The starting design was a 115-residue nanobody that sat against the strands and C-terminal tail of its target, a DUF960 domain-containing protein from Streptococcus. All structures and binding effects described here were computed, and none was measured.

Target sequence: MAFTNTKGRYASFGVVTSLPPELIDVFWEILDNNLKDVFTLDTLLTFQLVNNQGQLSFKYYDKYSKTVIVSDYATKFDPFYPEIVQIIDNNGRETIILPYELDIDL

Starting nanobody: QLQLVESGGGLVQAGGSMRLSCAASRNIILYRLGWHRQAPGKQRELVAKIFFSTPNYADSVKGRFTISRDNTKNTVYLQMNSLKVEDTAVYYCAAREDGSLLKYWGQGTQVTVSS

With each chain numbered sequentially, the binder's CDR1 rested on target Thr46, Tyr61 and Lys63. In CDR2, Phe52 lay across the target's strands and Ser53 hydrogen-bonded to target Glu83. CDR3 and framework His36 held the target's tail, which ends at Leu106.

The first candidate changed binder phenylalanine 51 to threonine and alanine 95 to aspartate, and was expected to be a far weaker binder than the start. Phe51 had rested on target Pro99, while Ala95 had grazed target Leu106. No reliable complex emerged, leaving the lost ring and the added charge both suspect.

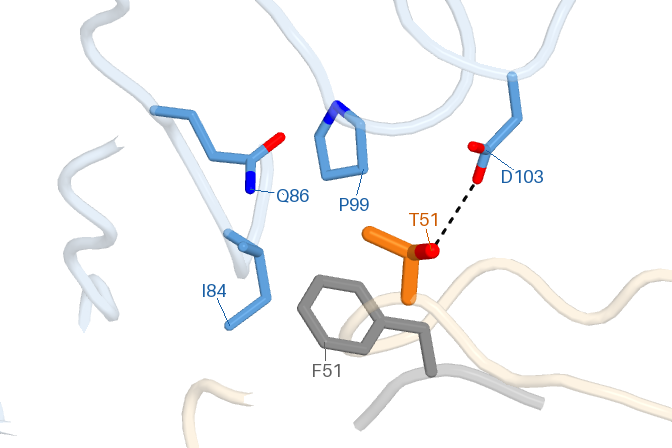
Phenylalanine 51 to threonine near target Ile84 and Pro99, with the old side chain gray, the new one orange and target residues blue. In every panel, a dashed line is a polar contact in that particular model; the text goes by what most predictions agree on, which may be fewer bonds.

Mutating arginine 96 to asparagine, glutamate 97 to glutamine and serine 100 to lysine was expected to give a weaker binder. Asn96 lost arginine's hold on target Ile104 and the Asp105 backbone, and Gln97 only brushed target Lys63. A new salt bridge from Lys100 to target Asp42 apparently could not compensate.

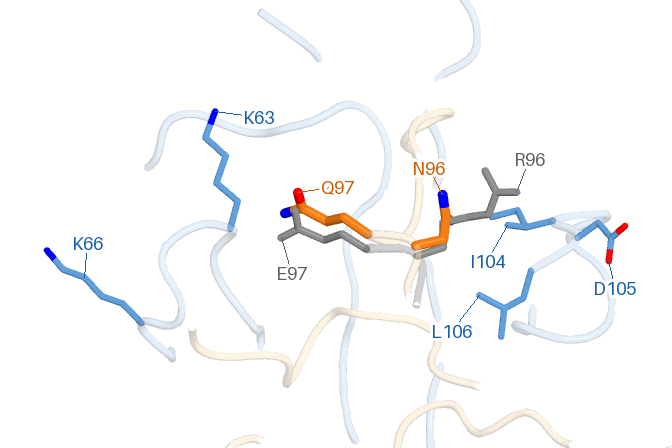
Arginine 96 to asparagine and glutamate 97 to glutamine, with target Lys63, Ile104 and Asp105.

Next came asparagine 27 to glutamate, leucine 33 to lysine and aspartate 98 to serine. This candidate was expected to be a stronger binder and became the running best. Glu27 formed a salt bridge with target Lys66, where asparagine had lacked a steady partner, and binder Lys49 settled against target Leu106. Lys33 stayed marginal, and Ser98 loosened contact with target Leu44 and Gln86. No single mutation could be credited.

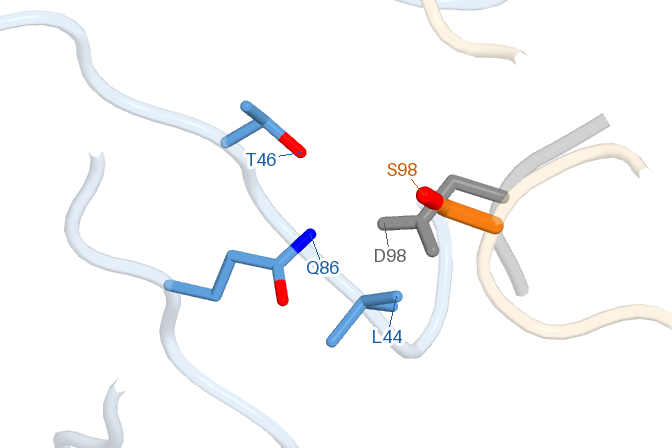
Aspartate 98 to serine, with target Leu44, Thr46 and Gln86.

With phenylalanine 52 to valine and arginine 96 to glutamine, a far weaker binder than the running best was expected. The ring had spanned target Thr46, Gln48, Tyr61 and Ile84, and the arginine had gripped the tail. Shortening both probably removed two supports, though the candidate could not be placed reliably.

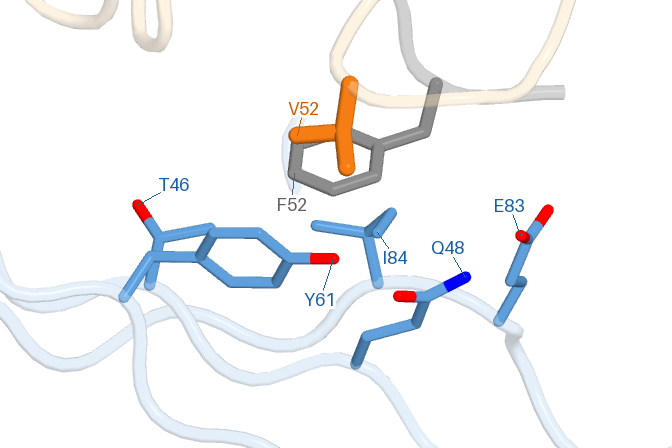
Phenylalanine 52 to valine, with target Thr46, Gln48, Tyr61 and Ile84.

A candidate combining glutamate 27 to asparagine, phenylalanine 52 to glycine and serine 98 to aspartate was expected to be a much weaker binder. Gly52 only skimmed target Glu83 and Ile84, and CDR1 lost contacts with target Tyr61, Lys63 and Lys66. Since the other two mutations restored starting residues, the missing ring was the likeliest main cause.

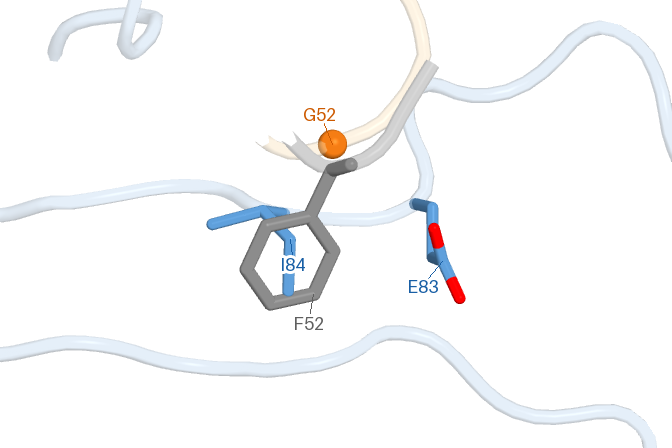
Phenylalanine 52 to glycine, with target Glu83 and Ile84.

Changing phenylalanine 52 to aspartate and alanine 94 to leucine was expected to make a far weaker binder. No dependable arrangement was found. Aspartate would bring charge onto the surface the ring had covered, and leucine might crowd target Leu106, which the small Ala94 already touched.

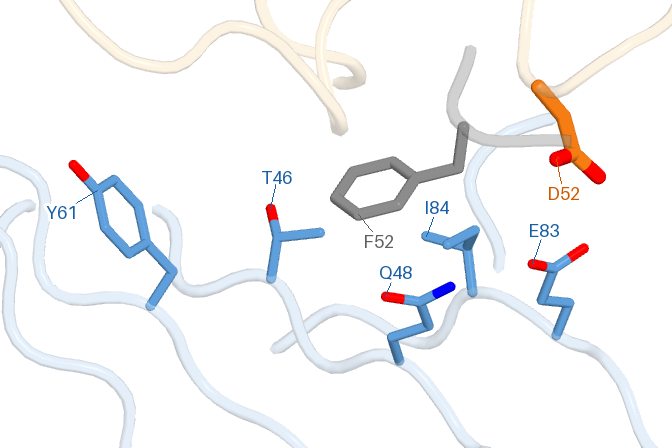
Phenylalanine 52 to aspartate, with target Thr46, Gln48, Tyr61 and Ile84.

Glutamate 27 to asparagine and serine 98 to aspartate were then joined by lysine 103 to aspartate, and the expectation was a weaker binder. Asp98 regained its contacts with target Leu44 and Gln86, but the bridge to target Lys66 disappeared. Binder His36 and position 103 both lost their packing against target Leu106, perhaps because the acidic tail repelled another carboxylate.

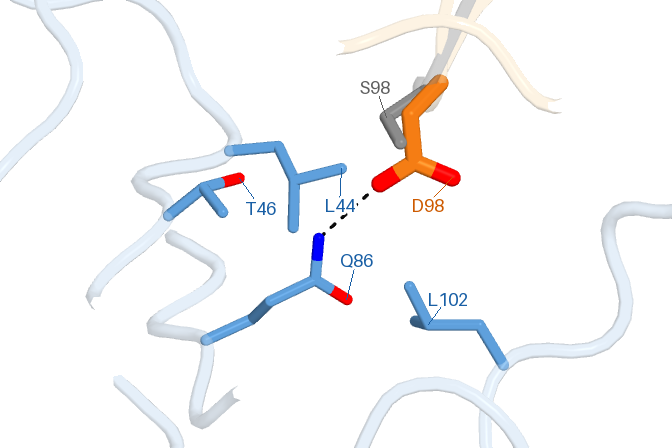
Serine 98 to aspartate, with target Leu44, Thr46 and Gln86.

Phenylalanine 51 to isoleucine, paired with serine 53 to histidine, was expected to yield a much weaker binder. Ser53 had made backbone and side-chain hydrogen bonds to target Glu83, and Phe51 had leaned on target Pro99. Histidine may have been too bulky, but there was no trustworthy structure to check.

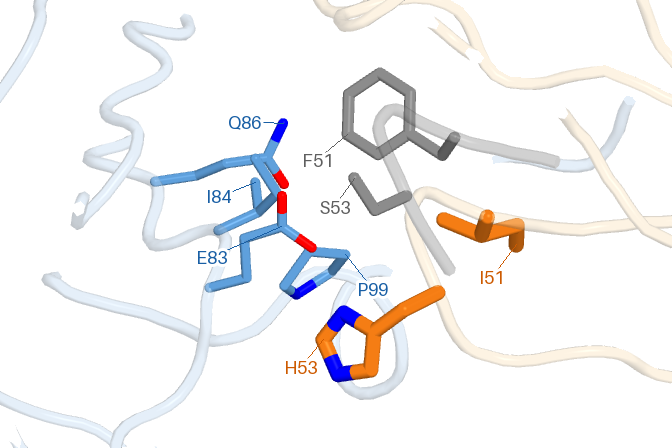
Phenylalanine 51 to isoleucine and serine 53 to histidine, with target Glu83 and Pro99.

Another candidate carried leucine 30 to isoleucine, serine 53 to methionine and serine 98 to valine. It was expected to be a far weaker binder, and its placement was uncertain. Methionine lacks the hydroxyl that had bonded to target Glu83, and isoleucine's branching may have spoiled the fit against target Thr46, Tyr61 and Lys63.

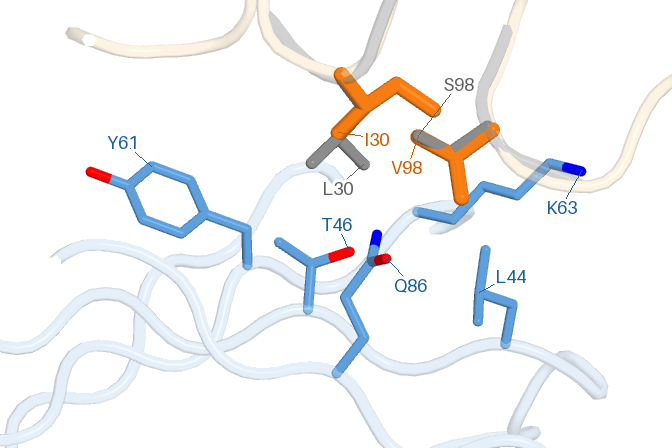
Leucine 30 to isoleucine and serine 98 to valine, with target Leu44, Tyr61, Lys63 and Gln86.

For glutamate 27 to asparagine, leucine 30 to asparagine and serine 53 to threonine, a much weaker binder was expected. Thr53 kept a hydrogen bond to target Glu83, though not the backbone one. Asn30 gave up nearly all of leucine's packing, Asn27 lost the salt bridge, and binder Phe52 slipped off target Gln48. These losses probably added up.

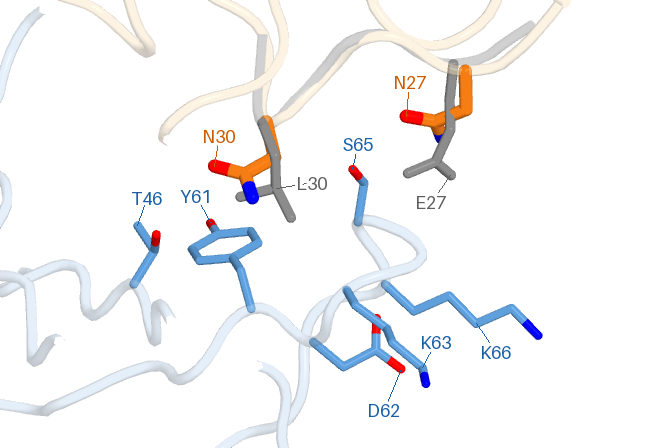
Leucine 30 to asparagine and glutamate 27 to asparagine, with target Thr46, Tyr61, Lys63 and Lys66.

Arginine 32 to histidine and lysine 103 to leucine together were expected to make a stronger binder, and both entered the running best. His32 gave up arginine's hydrogen bonds to the backbone of target Pro99 and Ile104, while binder Leu103 kept the contact with target Leu106. Binder Arg96 gained a salt bridge to target Asp103. That bridge, or the nonpolar pairing of leucines, may have helped.

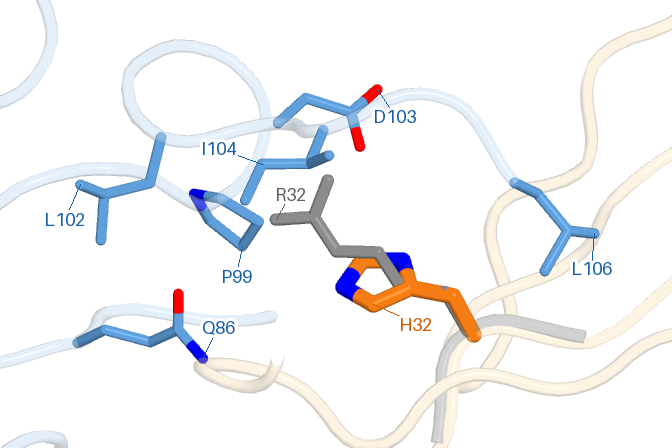
Arginine 32 to histidine, with target Pro99, Asp103, Ile104 and Leu106.

The candidate with histidine 32 to isoleucine, phenylalanine 52 to proline and arginine 96 to isoleucine was expected to be a far weaker binder. It could not be positioned with confidence. His32 had made little contact, so losing the ring on the strands and the charged partner of target Asp103 probably mattered more.

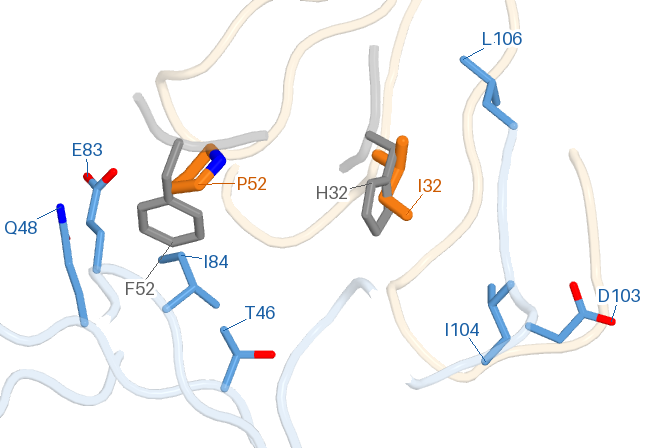
Phenylalanine 52 to proline and histidine 32 to isoleucine, with target Thr46, Ile84 and Asp103.

After serine 98 to isoleucine and glycine 99 to lysine, the design was expected to be a weaker binder. Ile98 met target Leu44 and Lys99 paired with target Asp42, but serine's hydrogen bond to target Gln86 vanished, as did the bridge from Glu27 to target Lys66. The larger side chains may have shifted the overall fit.

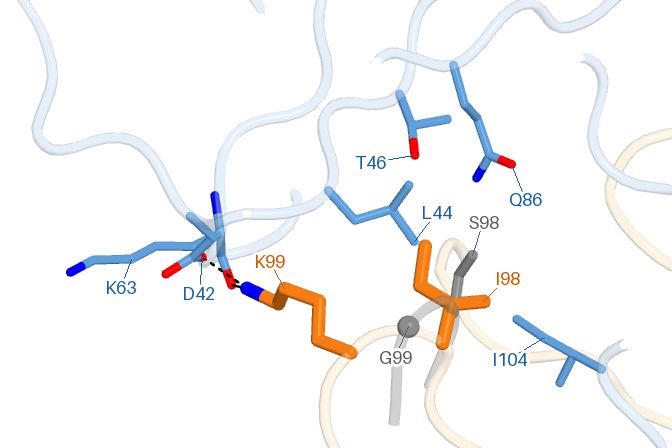
Serine 98 to isoleucine and glycine 99 to lysine, with target Asp42, Leu44 and Gln86.

Mutating phenylalanine 51 to lysine and serine 53 to histidine was expected to produce a much weaker binder. No convincing complex was obtained. Lysine plausibly suited nonpolar target Ile84 and Pro99 poorly, and the serine that engaged target Glu83 was again gone.

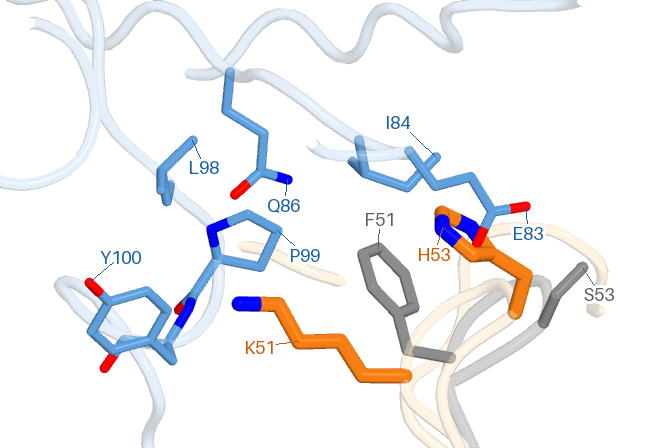
Phenylalanine 51 to lysine and serine 53 to histidine, with target Glu83, Ile84 and Pro99.

With glutamate 27 to asparagine and threonine 54 to glutamate, the candidate was expected to be about as strong a binder as the running best, which stayed in place. It lost the bridge to target Lys66 and put Glu54 near the like-charged target Glu83. Binder Arg26 no longer sat close to target Lys66, a possible offset, but the contacts did not fully explain this tolerance.

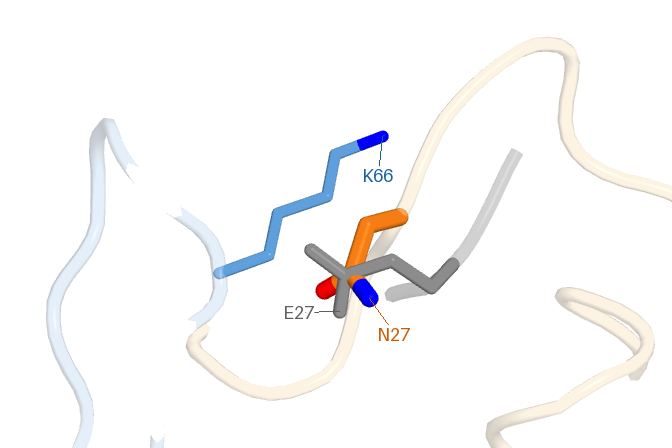
Glutamate 27 to asparagine, with target Lys66.

Arginine 26 to serine, phenylalanine 52 to tyrosine and leucine 101 to isoleucine followed. Expected to be a stronger binder, this candidate became the running best. Ser26 removed a positive charge near target Lys66, Tyr52 kept a ring on target Thr46, Gln48 and Ile84, and Ile101 made no lasting contact. New hydrogen bonds linked binder Glu27 to target Tyr61 and the binder's Thr54 backbone to target Glu83. Reduced repulsion may have contributed, but no mutation was tested alone.

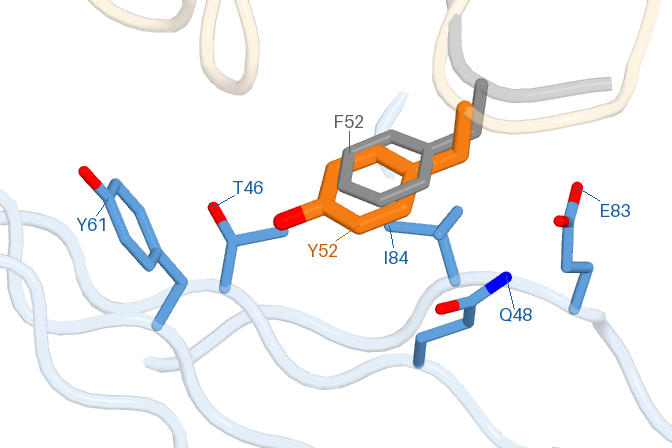
Phenylalanine 52 to tyrosine, with target Thr46, Gln48, Tyr61 and Ile84.

Glutamate 27 to leucine with lysine 49 to glutamate was expected to give a far weaker binder. Glu27 had engaged target Tyr61 and Lys66, and Lys49 had formed a salt bridge with target Asp105 while touching Leu106. Reversing a charge beside the acidic tail probably hurt, although no reliable structure showed it.

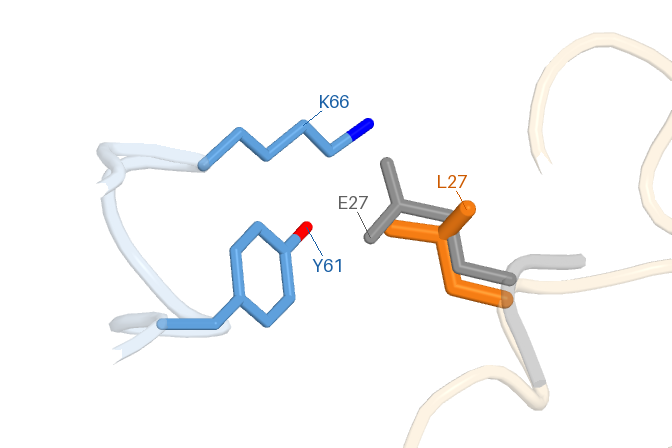
Glutamate 27 to leucine, with target Tyr61 and Lys66.

The overall best design carried Ser26, Glu27, His32, Lys33, Tyr52, Ser98, Ile101 and Leu103. It was expected to be a far stronger binder than the start, and its interface was predicted with confidence.

Final nanobody: QLQLVESGGGLVQAGGSMRLSCAASSEIILYHKGWHRQAPGKQRELVAKIFYSTPNYADSVKGRFTISRDNTKNTVYLQMNSLKVEDTAVYYCAARESGSILLYWGQGTQVTVSS

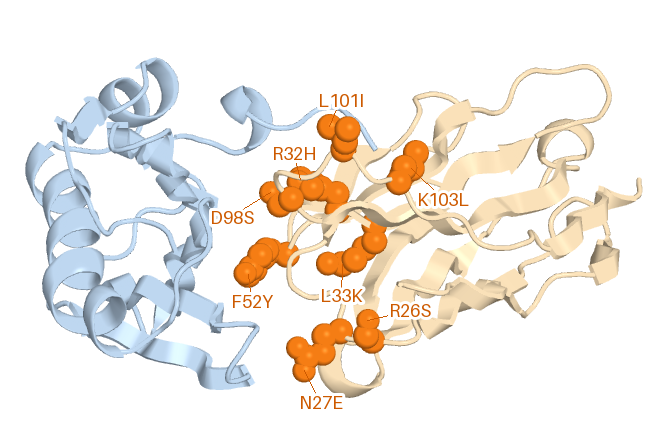
The final complex, with the target pale blue, the binder pale orange and side chains that differ from the start as orange spheres.

Along the target's strands, the predictions favored an aromatic ring at binder position 52, covering target Thr46, Gln48 and Ile84. Around it they favored Phe51 on target Ile84 and Pro99, a small hydrogen-bonding Ser53 at target Glu83, and nonpolar Ile29 and Leu30 on target Tyr61. At the acidic tail, they favored positive Lys49 and Arg96 opposite target Asp105 and Asp103, with binder His36, a small Ala94 and Leu103 surrounding target Leu106. Binder Glu27 complemented target Lys66 but appeared dispensable.

Because mutations always came in groups, these preferences remained inferences. The predictions argued against nonaromatic residues at binder positions 51 and 52, larger ones at 53, replacing Leu30 or Arg96, and adding acidic side chains beside the target's tail.